# Fitting a helical minibinder to a DUF4440 protein

The site on this DUF4440 domain-containing protein from Alphaproteobacteria posed a problem of mixed chemistry. Methionines and aromatic rings lay among charged and polar groups, so a binder had to cover greasy surface without stranding groups that need water or a hydrogen-bonding partner.

Target sequence: MTNATKEEIIALETSYWEAMKRKDGQRTSQLSGKTSLTTGMRGVTTISKDKMGKMTEDGHWTLESYEFDDVEVVTPAPDVAIIAYTVKQKVTMDGKKQELHAADSSTWVRGANGWECHAHSEAFLQDGKSA

Starting minibinder, 64 residues: SEEERRERVEAAFRAALRAAQEAGDENMMAILRYEYAWFWVFNDEEDDRKFYRWFEQAYERLTQ

This is the structural model for those sequences.
């Protein structure tokens, strides 16, 4: 078993974002570990794969589009990959269109049924004039 | 009660959002709405406490 390529991991992350865009909870559940860690402005949270799927289907927003930038991938083992990137997303929440910009990371682990995301972190960026 | 807990979080969100609106802070308004959307799908006591703390901190920073 060899280390994953950068392209393979980007494809995994992209398929997760595409599933969110389609509200495909079956796919996001499939791509999530049994329990995964999330970190963000609220601190640390855990979420089950089933709950991730239901959030994708029932979430109170619509992901209209997203764009990755500054993508980096490290593969410390054949069954582990970590991706980090910035993302600009356009979402509609309560009928209002909004734009969000964040630095995100995901930890992917290869299991018996394929790659699963075990951790996702998100830090919102203050975009203003940029830096 | 659960209802009282959830209502308290919602009140904290609305207070923070109002403060961001008054400050003209469009970026913070977007972030607040994003976090509130997540609140609707999380429904346990520990998560609610984290949402409440964050909305309260946002309010404090926006009104200082």
């Amino acid at each position: 078993m060899t280390n994953a390529t950068k392209e393979e991991i980007i494809a995994l992350e992209t398929s997760y974002w595409e599933a969110m865009k389609r509200k495909d909870g079956q796919r996001t559940s499939q791509l999530s570990g049994k329990t995964s860690l999330t970190t963000g402005m609220r601190g640390v949270t855990t979420i089950s794969k089933d709950k991730m799927g239901k959030m994708t289907e029932d979430g109170h927003w619509t992901l209209e589009s997203y764009e990755f930038d500054d993508v980096e991938v490290v593969t410390p083992a054949p069954d582990v990959a970590i991706i980090a990137y910035t993302v600009k997303q356009k979402v509609t929440m309560d009928g209002k269109k909004q734009e969000l910009h964040a630095a995100d990371s995901s930890t992917w682990v290869r299991g018996a049924n394929g790659w699963e995301c075990h951790a996702h972190s998100e830090a919102f960026l203050q975009d203003g004039k940029s830096a | 009660s659960e209802e009282e807990r959830r209502e308290r979080v919602e009140a904290a969100f609305r207070a923070a959002l109002r403060a961001a609106q008054e400050a003209g802070d469009e970026n913070m308004m977007a972030i607040l709405r994003y976090e509130y959307a997540w609140f609707w799908v999380f429904n346990d006591e520990e998560d609610d406490r984290k949402f409440y703390r964050w909305f309260e901190q946002a309010y404090e920073r926006l009104t200082q």

All structures and outcomes here were predicted by computation, not measured. Each round mutated the current lead, initially the starting design, and mutations were carried forward only if the variant came out ahead.

## Round 1: R33F + F51E

Binder Arg33, in helix 2, lay against target Gln98 and the like-charged Lys96, while Phe51, in helix 3, rested on target Arg42. Replacing both was predicted to destabilize the complex. The variant could not be placed reliably, so no contacts were available to explain the result.

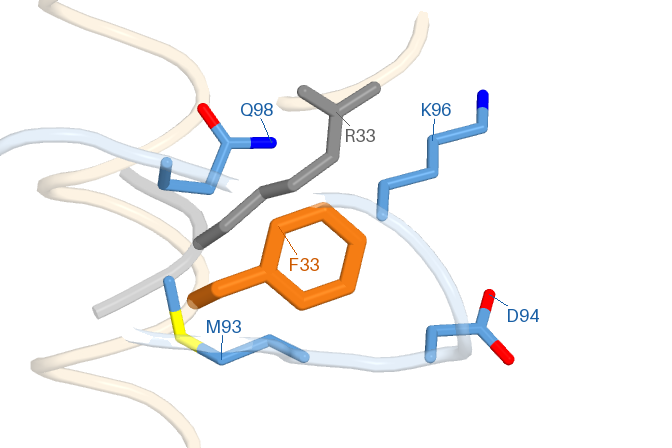
R33F beside target Lys96 and Gln98, with the old side chain gray, the new one orange and target residues blue. These views use one predicted model apiece and draw its polar contacts as dashes; a bond that most other predictions lack is treated as absent in the text.

## Round 2: A30Q + K50Y

Binder Ala30, in helix 2, touched target Gln98, and Lys50, in helix 3, hydrogen-bonded to the backbone of target Val44. Predicted affinity fell sharply with the two mutations. No dependable binding geometry emerged; crowding at position 30 and loss of the lysine's bond were both possible causes.

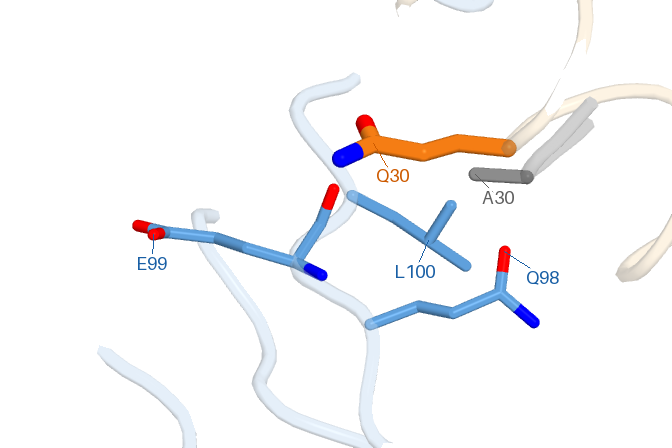
A30Q near target Gln98, Glu99 and Leu100.

## Round 3: D47E

Binder Asp47, in helix 3, only grazed target Thr45. With glutamate there, the modelled interface improved greatly, and the variant became the current lead.

Glu47 packed against Thr45 and hydrogen-bonded to it. Elsewhere, binder Trp38 reached target Met20, and binder Val41 reached target Asp58 and Gly59. Glutamate carries the same charge as aspartate on a chain one methylene longer, so the benefit probably came from reach, perhaps helped by better seating of helix 2.

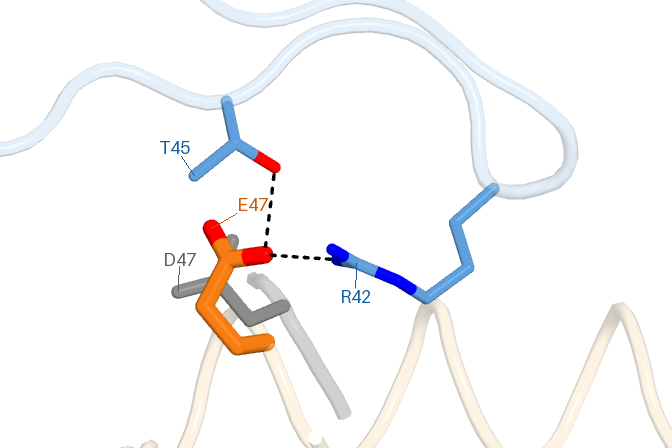
D47E with target Arg42 and Thr45.

## Round 4: V41N

Binder Val41, in helix 2, nestled among target Met55, Asp58, Gly59 and Trp61. Asparagine in its place was predicted to be deleterious. Asn41 kept these neighbours except Asp58, and binder Trp38 lost target Met20. An amide is costly to remove from water, and this one apparently gained no compensating hydrogen bond.

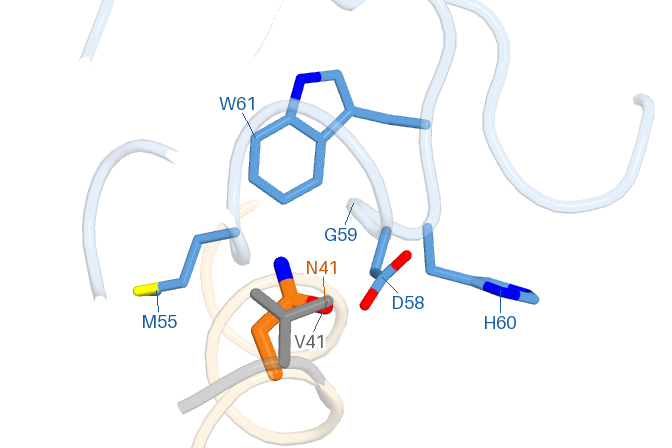
V41N among target Met55, Asp58, Gly59 and Trp61.

## Round 5: N27D + A30L

In binder helix 2, Asn27 brushed target Leu125 and Gln126, and Ala30 met target Gln98. The double mutant came out far behind in the prediction.

Asp27 skimmed only Gln126, while Leu30 added target Leu100. Binder Trp54 gained target Arg42, but binder Trp38 left target Met20. The bulkier leucine may have shifted the helix, although the new charge could also have been responsible.

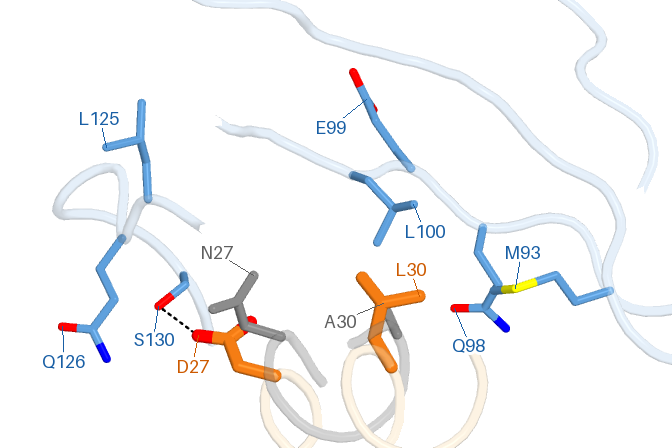
N27D + A30L near target Gln98, Leu100, Leu125 and Gln126.

## Round 6: F42I

Binder Phe42, in helix 2, spanned target Thr45, Ile47 and Met55 and made a backbone hydrogen bond with target Lys51. Predicted affinity fell with isoleucine. The hydrogen bond survived, but of the packing partners only Met55 remained, suggesting that a shorter, branched hydrophobe could not match the ring's coverage.

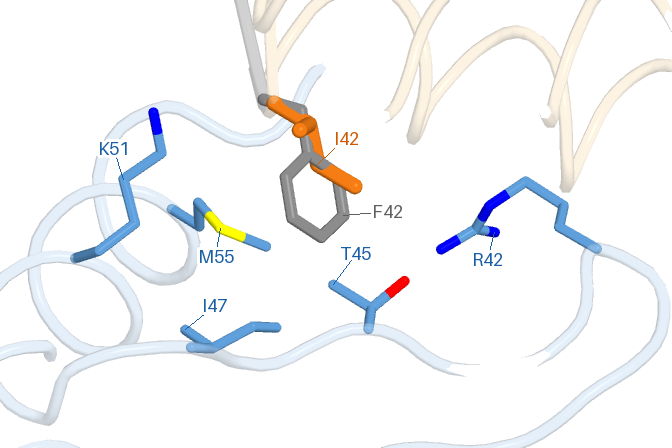
F42I with target Thr45, Ile47, Lys51 and Met55.

## Round 7: K50Y

Binder Lys50, still bonded to the backbone of target Val44, was now mutated alone. Tyrosine was predicted to destabilize the complex severely, and again no trustworthy arrangement emerged. A rigid ring probably could not reproduce the flexible lysine's approach to the backbone. This mutation might therefore have sufficed to explain round 2, leaving the effect of A30Q unknown.

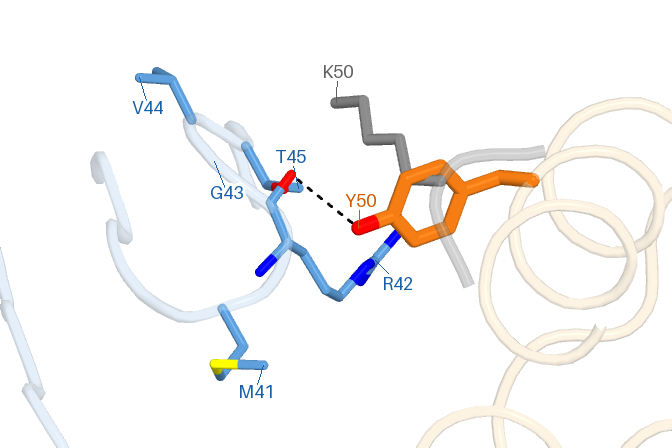
K50Y beside target Arg42, Gly43 and Val44.

## Round 8: V41R + R53V

Binder Val41 contacted target Met55, Asp58, Gly59 and Trp61, while Arg53, in helix 3, hydrogen-bonded to the backbone of target Arg42. With both replaced, the modelled interface deteriorated.

Arg41 bonded to the Met55 backbone but gave up Gly59, and Val53 made no lasting target contact. Binder Trp38 also lost target Met20. The new bond apparently did not repay these losses, though neither mutation could be blamed individually.

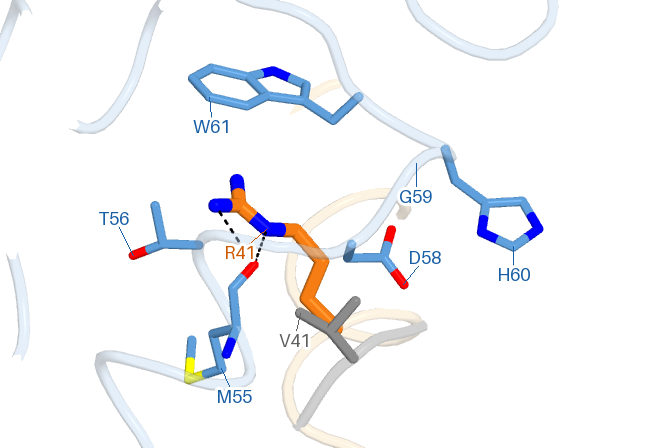
V41R among target Met55, Asp58, Gly59 and Trp61.

## Round 9: I31Y + Y34I

Ile31 and Tyr34, in binder helix 2, both leaned on target Phe124; the tyrosine also touched target Leu100 and hydrogen-bonded to target Glu122. Exchanging their side chains was predicted to be deleterious.

Tyr31 added target Met41 and Leu100, and Ile34 added target Met93, but the Glu122 bond disappeared, as did the bond between binder Phe42 and target Lys51. Broader packing seemed a poor trade for these polar interactions.

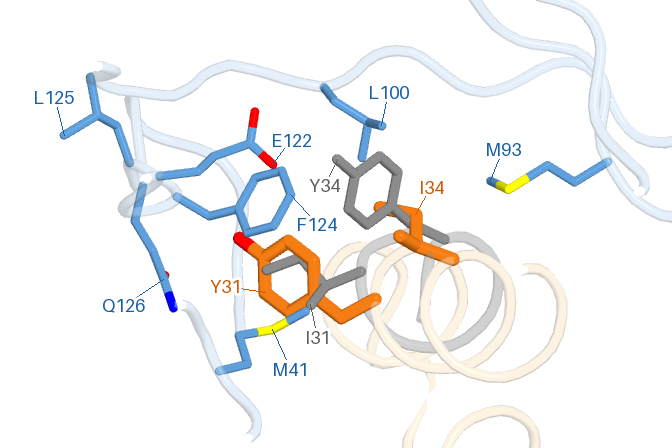
I31Y + Y34I with target Met41, Leu100, Glu122 and Phe124.

## Round 10: Y34F + W54Y

These mutations removed the hydroxyl that binder Tyr34 offered target Glu122 and shrank Trp54, which rested on target Met41 from helix 3. The variant came out behind in the prediction.

Both new rings kept their packing partners, but the Glu122 bond was gone, and binder Trp38 and Val41 lost contacts. Together with round 9, this pointed to a role for the hydroxyl, although neither round isolated it.

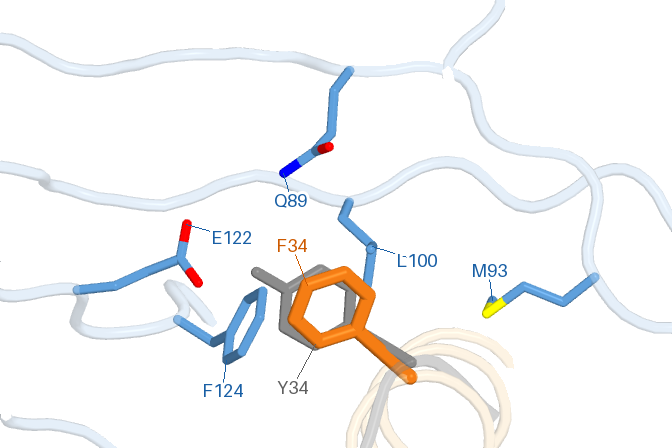
Y34F near target Met93, Leu100, Glu122 and Phe124.

## Round 11: W40L + W54F

Binder Trp40, in helix 2, lay against target His60, and binder Trp54 against target Met41. Predicted affinity rose when both were made smaller, and the pair entered the current lead.

Leu40 and Phe54 kept those partners, while binder Ile31 gained Met41 and binder Val41 gained His60. Less bulk may have let neighbouring residues settle closer, but the contributions of the two mutations were not separated.

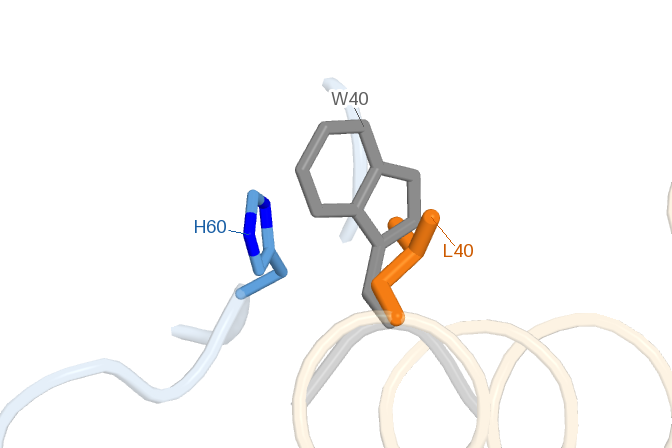
W40L beside target His60.

## Round 12: I31L + F54A

Binder Ile31 and Phe54 shared target Met41, with Ile31 also touching target Phe124. On mutating both, the modelled interface deteriorated greatly. Yet Leu31 and Ala54 retained these partners, and Ala54 even added target Arg42. The contacts did not explain the result, though alanine would be expected to bury much less surface than a ring.

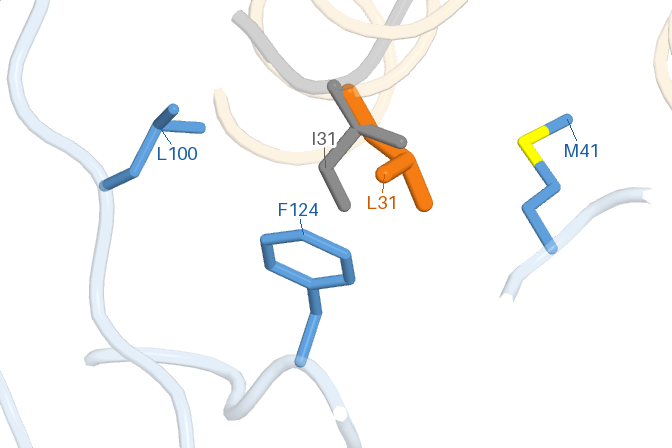
I31L with target Met41, Leu100 and Phe124.

## Round 13: F13Y + L40K

Binder Phe13, in helix 1, had no persistent contact with the target, and binder Leu40 touched target His60. The two mutations were predicted to stabilize the complex and were carried into the current lead.

Tyr13 packed against target Asp94 and hydrogen-bonded to it, and binder Arg33 and Tyr36 also closed on that aspartate. Lys40 kept His60. The added hydroxyl plausibly secured the Asp94 loop, though the lysine may have contributed too.

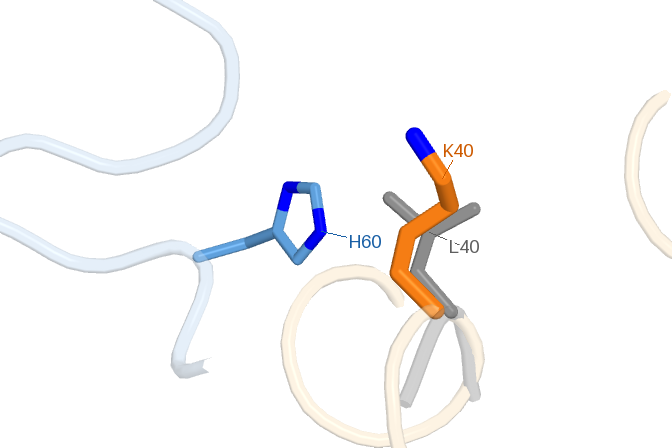
L40K next to target His60.

## Round 14: R33S + F51L

Binder Arg33 now ran along target Met93, Asp94, Lys96 and Gln98, hydrogen-bonding to the last, while binder Phe51 covered target Arg42. Predicted affinity fell steeply with the smaller residues.

Leu51 still touched Arg42, but Ser33 reached only Met93. Target Asp94 also lost its hydrogen bond to binder Tyr13 and a salt bridge to binder Arg14, suggesting that a whole polar network had come apart.

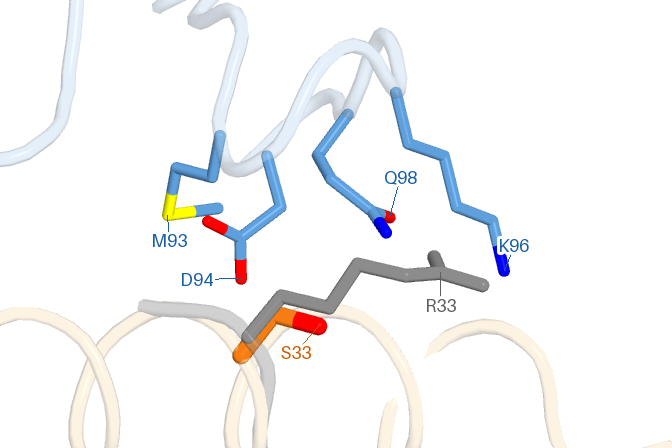
R33S with target Met93, Asp94, Lys96 and Gln98.

## Round 15: E35R + Y36L

In binder helix 2, Glu35 formed a salt bridge with target Arg42, and Tyr36 lay against target Asp94. Their replacement was predicted to be strongly deleterious. The binder's position became uncertain, so new contacts could not be assigned. Repulsion between Arg35 and target Arg42 was a likely factor, possibly compounded by losing the tyrosine.

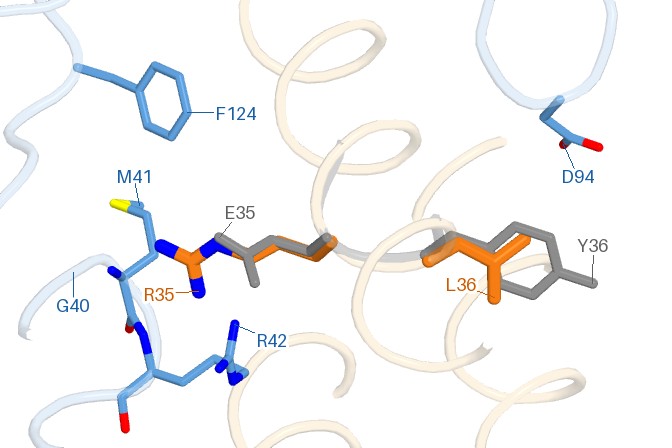
E35R + Y36L laid onto the earlier design's pose, near target Arg42 and Asp94.

## Round 16: E35W + K40T

Binder Glu35, the partner of target Arg42, was next mutated along with binder Lys40, which touched target His60. This variant came out far behind in the prediction.

Trp35 packed against target Arg42 and Phe124 but could form no salt bridge, and Thr40 scarcely reached His60. Binder Tyr13 and Arg14 again released target Asp94. As in round 15, the missing ion pair was a plausible but unisolated cause.

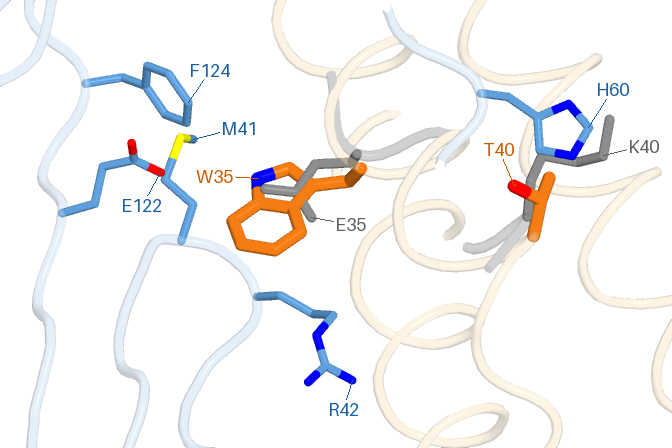
E35W + K40T with target Arg42, His60 and Phe124.

## Round 17: R33W

Binder Arg33, which lined the target's Asp94 loop and bonded to target Gln98, was replaced on its own. Tryptophan was predicted to destabilize the complex greatly.

Trp33 packed against target Val91, Thr92, Met93 and Gln98, but the hydrogen bond vanished, along with the links from binder Tyr13 and Arg14 to Asp94. Serine had accompanied the same losses, and the phenylalanine variant had also trailed, suggesting that this position needed length and polarity together.

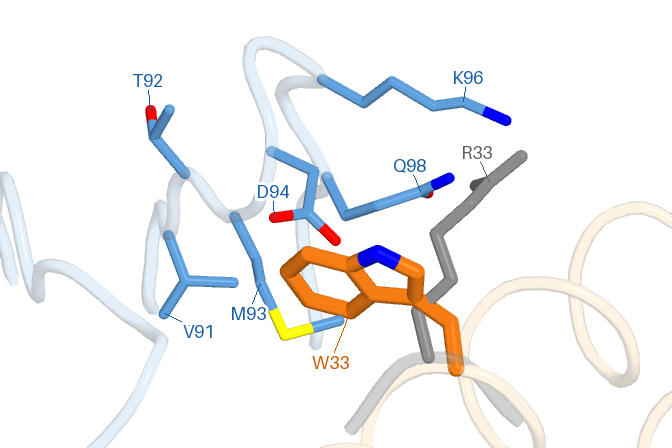
R33W among target Val91, Thr92, Met93, Asp94 and Gln98.

## The resulting design: F13Y + W40K + D47E + W54F

The best design was the lead established in round 13, which came out far ahead of the start in the prediction and had a confidently modelled interface.

Final sequence: SEEERRERVEAAYRAALRAAQEAGDENMMAILRYEYAWFKVFNDEEEDRKFYRFFEQAYERLTQ

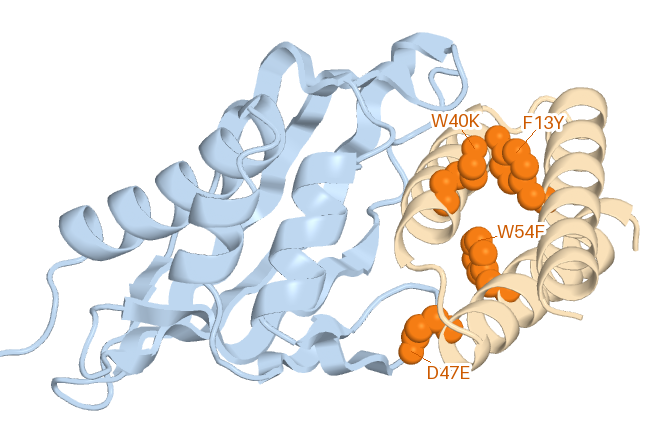
The whole final complex, with the target pale blue, the binder pale orange and side chains that differ from the start as orange spheres.

## What this target wants from a binder

The predictions favored a hydrophobic face on binder helix 2: Ile31 and Tyr34 against target Phe124, and Trp38, Val41 and Phe42 around target Met55. Position 41 suited a compact nonpolar residue and position 42 an aromatic ring. Helix 3 extended this surface with Phe51 on target Arg42 and Phe54 on target Met41.

Around that face, they favored polar side chains with the reach to meet specific partners. Single mutations supported binder Glu47 for target Thr45, Lys50 for the target Val44 backbone, and Arg33 for target Gln98 and the Asp94 loop. Paired mutations gave less certain support to binder Tyr13 for target Asp94, Tyr34 for target Glu122, Glu35 for target Arg42, and residues slimmer than tryptophan at positions 40 and 54.

The predictions disfavored tyrosine at binder position 50 and tryptophan at 33, along with variants that enlarged Ala30, removed the negative charge at 35 or cut Phe54 down to alanine. Extra packing generally did not compensate in the models when an existing hydrogen bond or salt bridge was lost.